The starting design was a 123-residue nanobody directed against a cupin domain-containing protein. All structures and effects on binding described here were computed, and none was measured. Residues are numbered sequentially along each chain, without an antibody numbering scheme.

Target sequence: MHITRLADAKPFDPPGHRGVGPVRLQGGETAPTEGITVALSHYLPGGQAEMAPQPAETVYVVVAGELVVISEGTEETLRLYDSAHFTAGTLRQVTNRTQLPASILVIRPTGG

Starting nanobody: QVQLVETGGGLVQAGGSLRLSCAASGSTSSIHDMGWFRQAPGKEREFVATIDWKRDKTYYADSVKGRFTISRDNGKNMVYLQMHSLKPEDTAIYYCAAIVDNPYYDSGGYHYWGQGTQVTVSS

This is the structural model for those sequences.
């Protein structure tokens, strides 16, 4: 069992994101895993991930607030505990259109 | 490090055509995906088209489907945007962008950006 305490979770700065603050919960160099990575991404009001392909099979789980996801010509609002699955290469854009912070778990395979 | 340079922008009449080119230089062997974005005055930057070399797929924004075509050369260093049936609302700075493979940086975003080329469509 390996525990990452949130206070020790490493932030990172993904390209094409503004007003978004992610931290690595599991996976990467400081918490290596065999097949699964987990990030926690916080979206400020107006925060956005620009349209880009998912680098691997990806799951989002909303854990606070709500986020608008645009993918494959469809726009959907995800709320607390809603989840979305994307195949590798699927284009998506994510936006917080509210006046409150929002957060998602981002789950992907390692090394991908 | 990858550097991207756009060319082919200019002034064109509505209904006209332009072809944009993007040349990649530097560490280009790791490029996975290249695409085009645009930014009109007073608006946010928006997605236009992308080409994924691993999955051999192209993707387009709905506003440009059927009018724009993204393509690449076999050397993976050049990407083109062929634009037909241009409208005044296509007026923007067009940016080339690239994704590189990196197993430790799985953010799902474009890593490198060009300086942009102006496209102006007059009515």
């Amino acid at each position: 069992m390996h525990i990452t305490r949130l206070a020790d979770a490493k932030p990172f700065d993904p390209p094409g994101h503004r007003g978004v603050g992610p931290v690595r919960l599991q996976g990467g160099e400081t918490a290596p895993t065999e097949g699964i990575t987990v990030a926690l991404s916080h979206y400020l009001p107006g925060g956005q991930a620009e349209m880009a392909p998912q680098p691997a099979e990806t799951v989002y789980v909303v854990v606070a607030g709500e986020l608008v996801v645009i993918s494959e010509g469809t726009e959907e609002t995800l709320r607390l505990y809603d989840s979305a699955h994307f195949t590798a290469g699927t284009l998506r854009q994510v936006t917080n259109r509210t006046q409150l912070p929002a957060s998602i778990l981002v789950i992907r395979p390692t090394g991908g | 490090q990858v550097q991207l340079v756009e060319t082919g922008g200019g002034l064109v009449q509505a209904g006209g055509s332009l072809r944009l080119s993007c040349a990649a230089s530097g560490s280009t062997s790791s490029i996975h995906d290249m695409g085009w974005f645009r930014q009109a005055p007073g608006k946010e930057r928006e997605f236009v088209a992308t080409i994924d070399w691993k999955r051999d797929k192209t993707y387009y924004a709905d506003s440009v489907k059927g009018r724009f075509t993204i393509s690449r050369d076999n050397g993976k260093n050049m990407v083109y945007l062929q634009m037909h049936s241009l409208k005044p609302e296509d007026t923007a700075i067009y940016y080339c962008a690239a994704i590189v493979d990196n197993p430790y940086y799985d953010s799902g975003g474009y890593h490198y950006w060009g300086q942009g080329t102006q496209v102006t469509v007059s009515s």

The nanobody engaged the target through both framework and loops. In the framework, Glu44 and Arg45 formed salt bridges with target Arg18 and Glu50, Phe37 lay against Glu50, and Phe47 met Met51 and Leu91. In CDR2, Thr50 and Tyr59 also rested on target Leu91, while Arg55 hydrogen-bonded to the backbone of Ala88. CDR3 placed Ile99 and Tyr110 against target Pro53, Ser107 against Pro14 and His111 against Pro15, and its Asp106 formed a salt bridge with target Arg24. Substitutions were made in the nanobody, and each design was compared with the best one so far, the current lead.

## Design 1: position 33

Asp33→Gly, in CDR1, was predicted to impair binding. The aspartate had only grazed target Pro53, yet with glycine the complex could not be modelled with confidence. So marginal a contact did not readily explain the loss, although glycine may have loosened the loop.

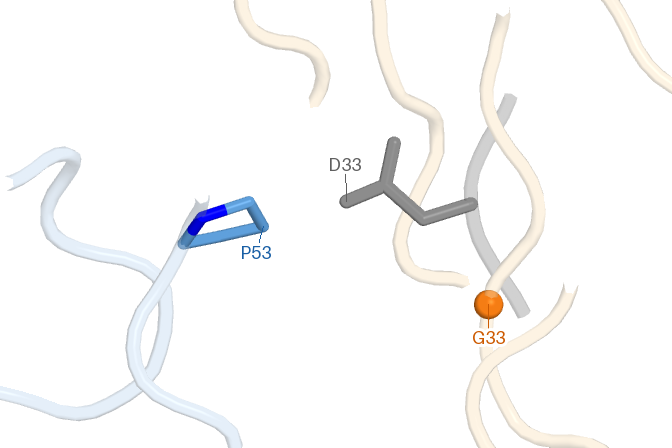
Asp33→Gly beside target Pro53, with the old side chain gray, the new one orange and target residues blue, as in all close-ups. Only one of the repeated predictions is pictured each time, with dashes for its possible hydrogen bonds; the discussion ignores those that don't recur across predictions.

## Design 2: position 106

Asp106→Glu, in CDR3, left predicted binding essentially unchanged. Glutamate kept the salt bridge to target Arg24 and the backbone hydrogen bond to target Arg108, and its longer chain also lay against Phe12 and Arg24. Either acid apparently served here, and the aspartate was retained.

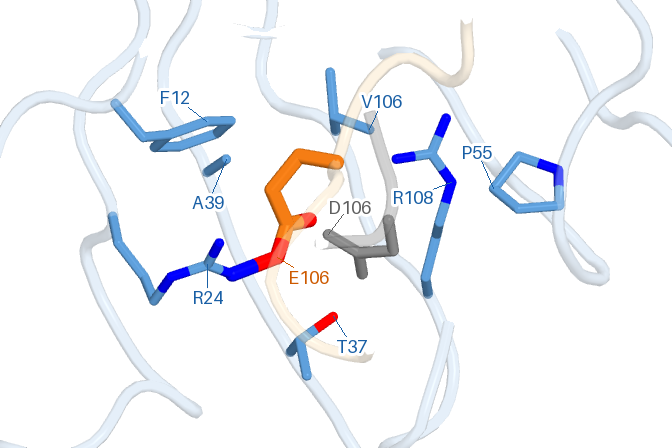
Asp106→Glu with target residues including Phe12, Arg24 and Arg108.

## Design 3: position 104

With Tyr104→Phe in CDR3, the design ranked about the same. Both rings merely brushed target Arg24, suggesting that the hydroxyl contributed little. A backbone hydrogen bond from nanobody Gly108 to target Arg92 disappeared without evident cost. The starting design remained the current lead.

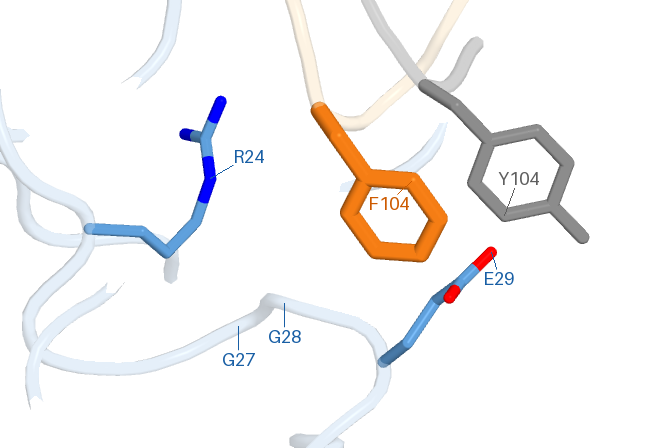
Tyr104→Phe with target Arg24, Gly27, Gly28 and Glu29.

## Design 4: position 33

Asp33→Trp was predicted to improve binding greatly. Where the aspartate had scarcely reached target Pro53, the indole lay against both Pro53 and Gly89. Proline rings and the exposed backbone of glycine make good partners for a flat aromatic group, so tryptophan probably covered a surface that a short, charged side chain could not. This design became the current lead.

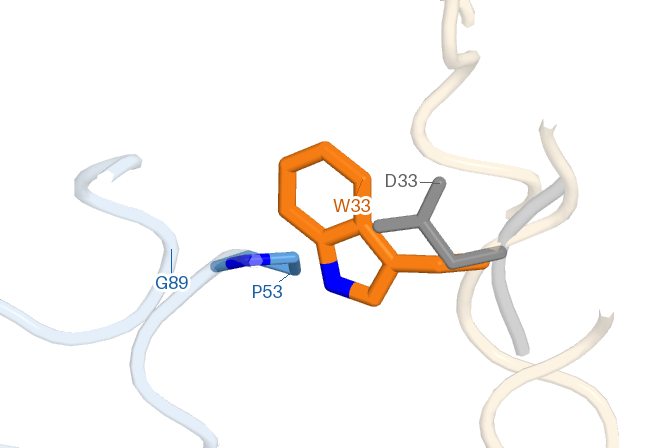
Asp33→Trp with target Pro53 and Gly89.

## Design 5: position 108

Predicted affinity fell sharply with Gly108→Arg in CDR3. The glycine backbone had hydrogen-bonded to target Arg92, whereas the variant had no reliable pose. A positive charge was plausibly unwelcome in a loop that approached target Arg24, Arg92 and Arg108.

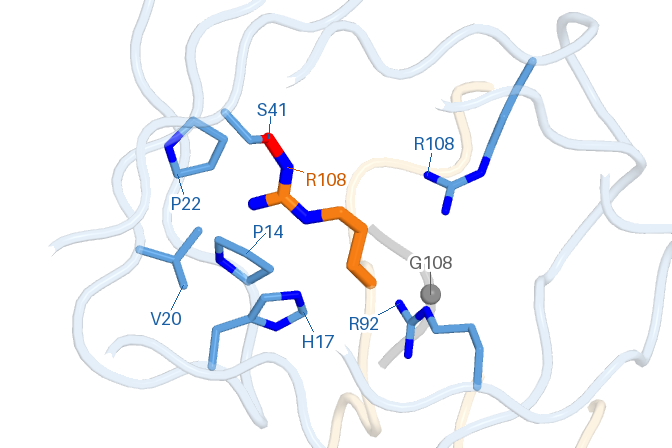
Nanobody Gly108→Arg with target residues including Pro14, Arg92 and Arg108.

## Design 6: position 33

The design carrying Trp33→Ser was predicted to bind more weakly. Serine made no lasting contact where the indole had covered target Pro53 and Gly89. Nanobody Arg55 settled against target Ala88 and Gly89, and Tyr105 against Pro55, but these gains apparently could not replace the large ring. Trp33 was kept.

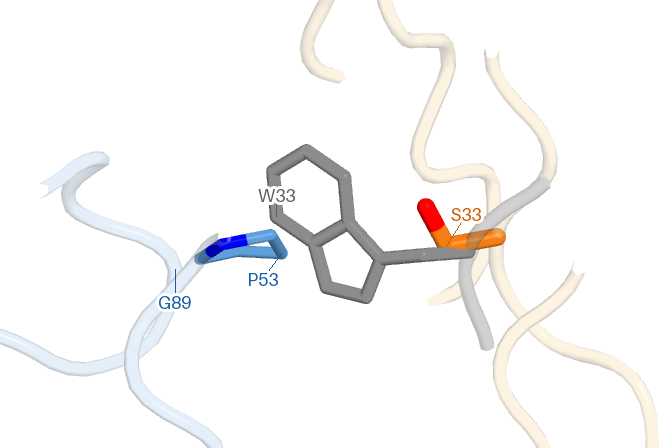
Trp33→Ser with target Pro53 and Gly89.

## Design 7: positions 108 and 110

Gly108→Phe and Tyr110→Trp, made together in CDR3, were predicted to improve binding. The pose shifted, and in place of glycine's backbone bond to target Arg92, Phe108 lay against Pro53 and Pro55. Tyr110 had rested on target Ala52 and Pro53; the tryptophan stayed against Ala52 and hydrogen-bonded to the backbone of Met51. Nanobody Tyr105 also gained contacts with target Pro55, Ala56 and Arg108.

Broader aromatic coverage of this proline-rich stretch was a likely reason for the gain, though neither substitution could be credited alone. Both were carried forward in the current lead.

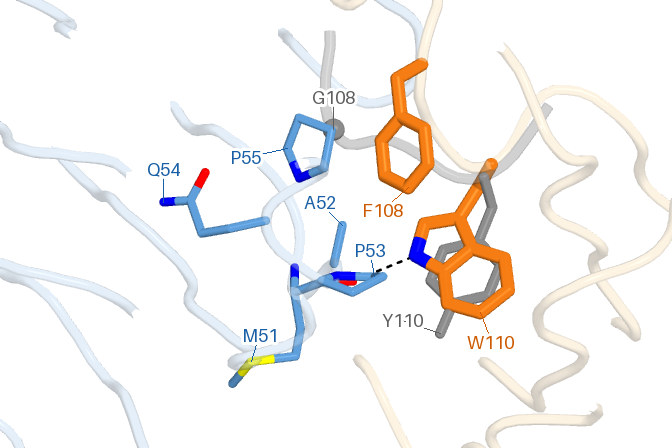
Gly108→Phe and Tyr110→Trp with target Met51 through Pro55, the old binder laid onto the new pose.

## Design 8: position 106

Asp106→His greatly reduced predicted binding. The aspartate had lain against target Phe12 and paired with Arg24, but histidine held no stable contact. Its neighbour Tyr105 also lost touch with target Ala56, Thr110 and Gly111. Since glutamate had been tolerated, the negative charge probably anchored this part of CDR3.

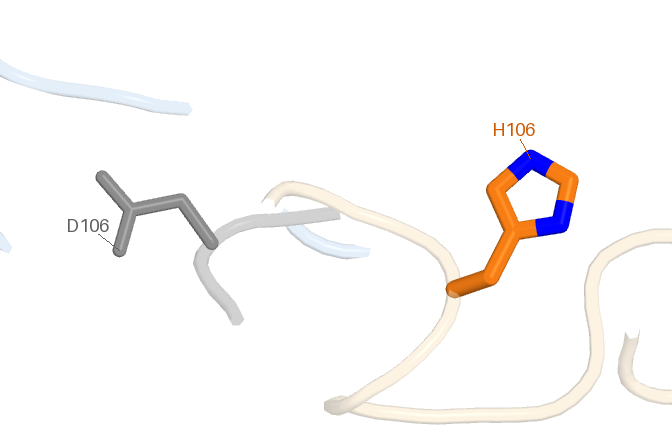
Asp106→His, the old binder laid onto the new pose, with no target residue close enough to be drawn.

## Design 9: positions 33 and 109

Combining Trp33→Met with Gly109→Val in CDR3 gave a design that ranked far worse. No dependable pose was found, whereas previously Trp33 had covered target Pro53 and Gly89, and Gly109 had skimmed Pro15. Methionine lacks the indole's flat face, and valine restricts the backbone more than glycine, so either could have been responsible.

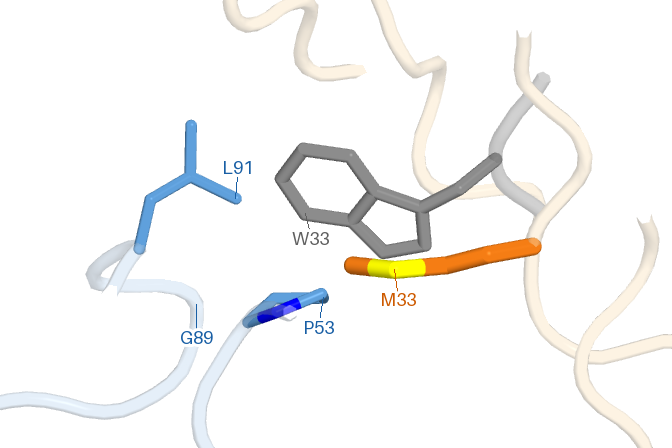
Trp33→Met with target Pro53, Gly89 and Leu91.

## Design 10: positions 59 and 111

Predicted affinity rose when Tyr59→Phe in CDR2 was paired with His111→Asn in CDR3. Phenylalanine stayed against target Leu91, a nonpolar contact that needs no hydroxyl. Asparagine sat against target Pro15, which histidine had only lightly touched in the preceding lead. The smaller side chain may have fitted better there, but the two contributions were not separated. The pair entered the current lead.

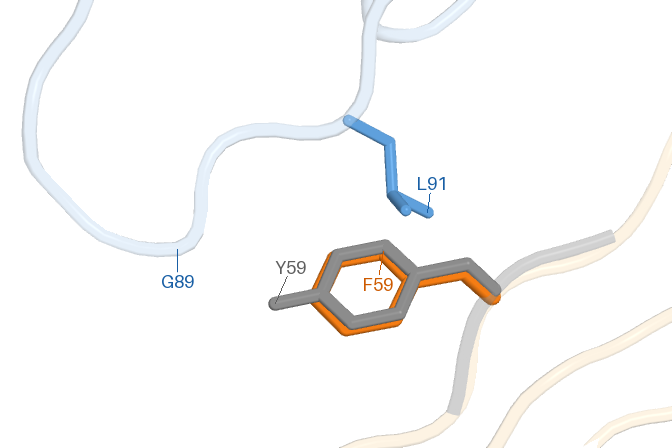
Tyr59→Phe with target Gly89 and Leu91.

## Design 11: positions 55 and 106

Arg55→Gly in CDR2, together with Asp106→Pro, was predicted to impair binding severely. The variant could not be placed confidently on the target. Arg55 had been only loosely associated with target Ala88 and Gly89, whereas Asp106 had contacted Phe12 and paired with Arg24. Loss of the acid was the likelier cause, given the histidine result, but proline's rigidity or the new glycine may have contributed.

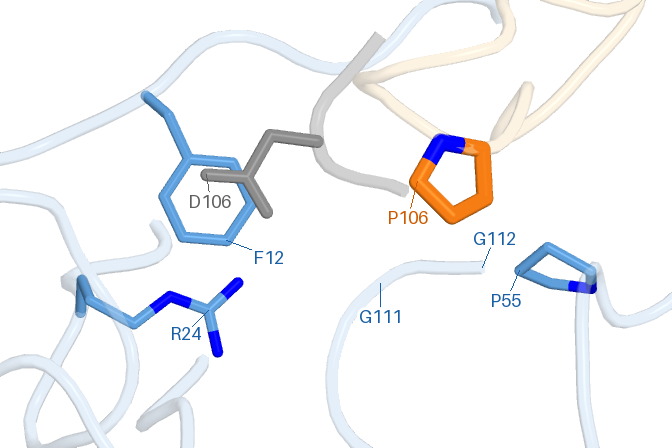
Asp106→Pro with target residues including Phe12 and Arg24, the variant laid onto the earlier design's pose.

## Design 12: positions 103 and 107

With Pro103→Val and Ser107→Val, both in CDR3, the nanobody was predicted to bind far more weakly. Old and new residues alike stayed at the fringe, position 103 near target Gly111 and Gly112 and position 107 near Pro15. Nanobody Trp110 gained contact with target Ala52, while Asn111 lost Pro15. These small changes did not account for so large a drop; the valines may have disturbed the shape of the loop.

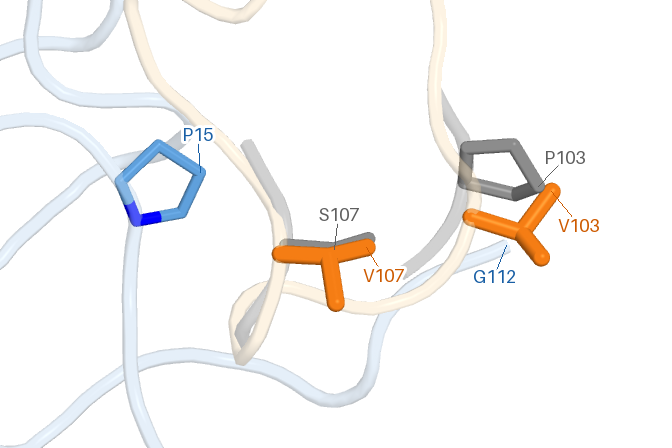
Pro103→Val and Ser107→Val with target Pro15 and Gly112.

## Design 13: positions 99 and 108

The CDR3 pair Ile99→Leu and Phe108→Trp caused a large fall in predicted affinity. Leucine kept isoleucine's contact with target Pro53, but the larger ring at 108 lay against Gln54 and Pro55 instead of Pro53 and Pro55. Nanobody Asn111 again lost target Pro15. The fit around Pro53 may have been sensitive to shape as well as hydrophobicity, although neither substitution was tested alone.

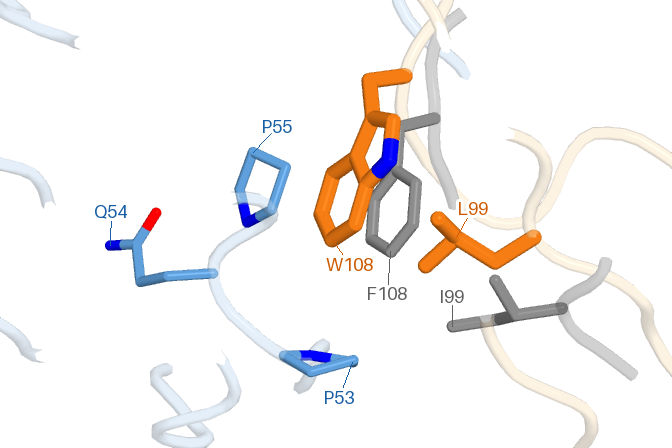
Phe108→Trp and Ile99→Leu with target Pro53, Gln54 and Pro55.

## Design 14: position 105

Predicted binding was much reduced by Tyr105→His in CDR3. Tyrosine had spanned target Pro55, Ala56, Arg108, Thr110 and Gly111. Histidine kept Pro55 and Arg108 and hydrogen-bonded to the backbone of Gly111, but no longer reached Ala56 or Thr110.

Elsewhere, nanobody Phe47 gained target Leu91, Phe59 gained Gly89, and Pro103 formed a backbone hydrogen bond with Gly111, while Asn111 lost Pro15. The breadth of the tyrosine ring seemed to matter more than these additions.

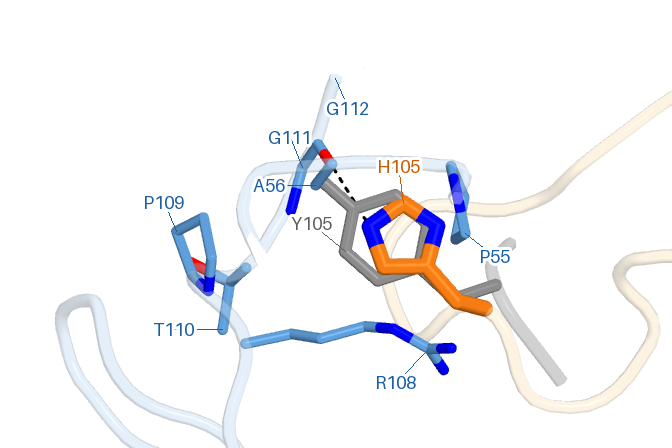
Tyr105→His with target Pro55, Ala56 and Arg108 through Gly112.

## Design 15: positions 50 and 110

Thr50→Asn in CDR2 and Trp110→Glu together ranked far worse. Threonine had rested on target Leu91 and tryptophan had hydrogen-bonded to the backbone of Met51, but the variant's pose was uncertain. Asparagine is a poorer partner for leucine, while glutamate cannot donate the indole's hydrogen bond and might be repelled by target Glu50. Either change could explain the result.

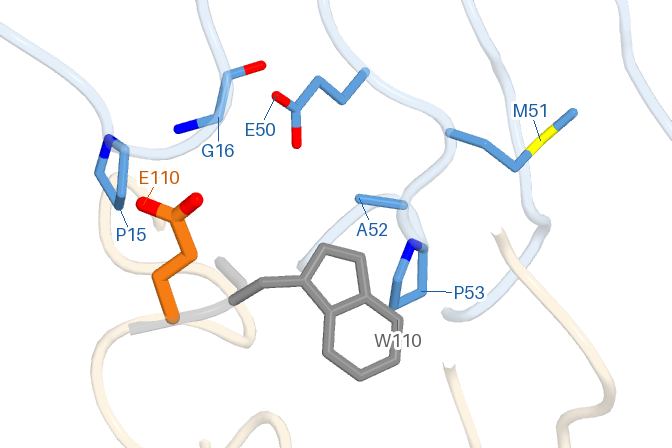
Trp110→Glu with target Pro15, Gly16 and Glu50 through Pro53.

## Design 16: positions 104 and 108

Tyr104→Leu with Phe108→Arg was predicted to weaken binding greatly. No trustworthy arrangement of the complex emerged. Tyr104 had held no persistent contact, whereas Phe108 had covered target Pro53 and Pro55. Arginine at 108 had already been unfavorable alone and was the stronger suspect, though an effect of leucine on the loop could not be excluded.

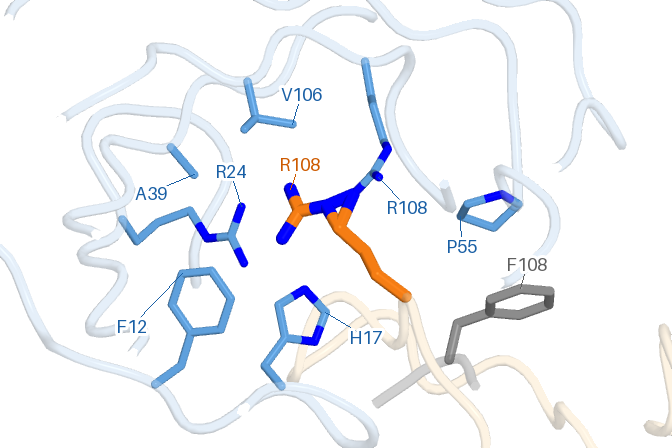
Nanobody Phe108→Arg with target residues including Arg24, Pro55 and Arg108.

## Design 17: position 104

Tyr104→Phe, this time in the current lead, made no appreciable difference to predicted binding. Neither ring engaged the target consistently, which again suggested that the hydroxyl was dispensable. The tyrosine was retained.

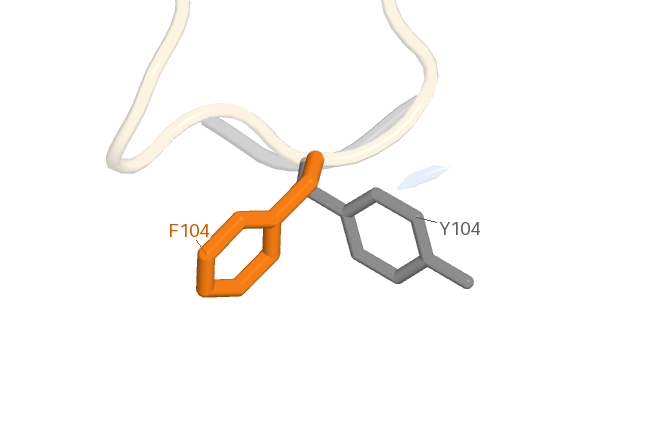
Tyr104→Phe, with no target residue close enough to be drawn.

## Design 18: positions 33 and 106

Predicted affinity dropped steeply with Trp33→Thr and Asp106→Gly. Threonine only brushed target Pro53 and did not reach Gly89, while glycine kept neither the Phe12 contact nor the Arg24 salt bridge. Nanobody Trp110 gained contact with target Ala52. Both losses agreed with earlier single substitutions at these positions, although their shares here were unknown.

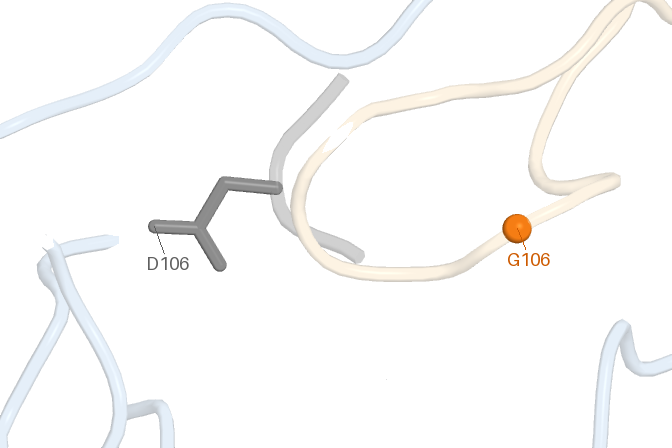
Asp106→Gly, the old binder laid onto the new pose, with no target residue close enough to be drawn.

## The final design and the target's preferences

Design 10 was the best overall. It carried Asp33→Trp, Tyr59→Phe, Gly108→Phe, Tyr110→Trp and His111→Asn, had a confidently modelled interface, and was predicted to bind far more tightly than the starting nanobody.

Final nanobody: QVQLVETGGGLVQAGGSLRLSCAASGSTSSIHWMGWFRQAPGKEREFVATIDWKRDKTFYADSVKGRFTISRDNGKNMVYLQMHSLKPEDTAIYYCAAIVDNPYYDSFGWNYWGQGTQVTVSS

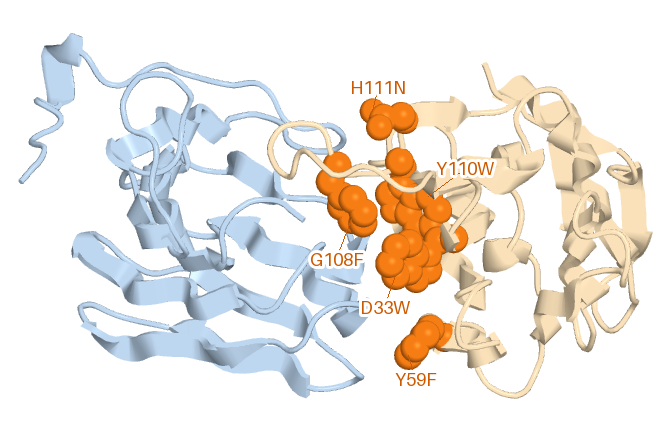
The whole final complex, with the target pale blue, the nanobody pale orange and the side chains that differ from the start as orange spheres.

The predictions favored aromatic coverage of the target's stretch from Met51 to Ala56, together with an acid facing Arg24. Single substitutions gave the clearest support for three nanobody positions: tryptophan at 33 over target Pro53 and Gly89, tyrosine at 105 reaching from Pro55 to the target's C-terminal residues, and an acid at 106, where glutamate matched aspartate in the starting design. Phe108 against the prolines with Trp110 at the Met51 backbone was favored as a pair, as was Phe59 on Leu91 with Asn111 on Pro15.

The final interface also retained Ile99 on target Pro53, Thr50 on Leu91, and the framework contacts of Phe37, Glu44, Arg45 and Phe47, none of which was varied alone. Position 104 accepted tyrosine or phenylalanine equally.

The predictions argued against small side chains at 33, histidine at 105, loss of the negative charge at 106 and arginine at 108. They also suggested caution with seemingly mild changes in CDR3, since the paired substitutions at 99 and 108 and at 103 and 107 were costly even though most contacts survived.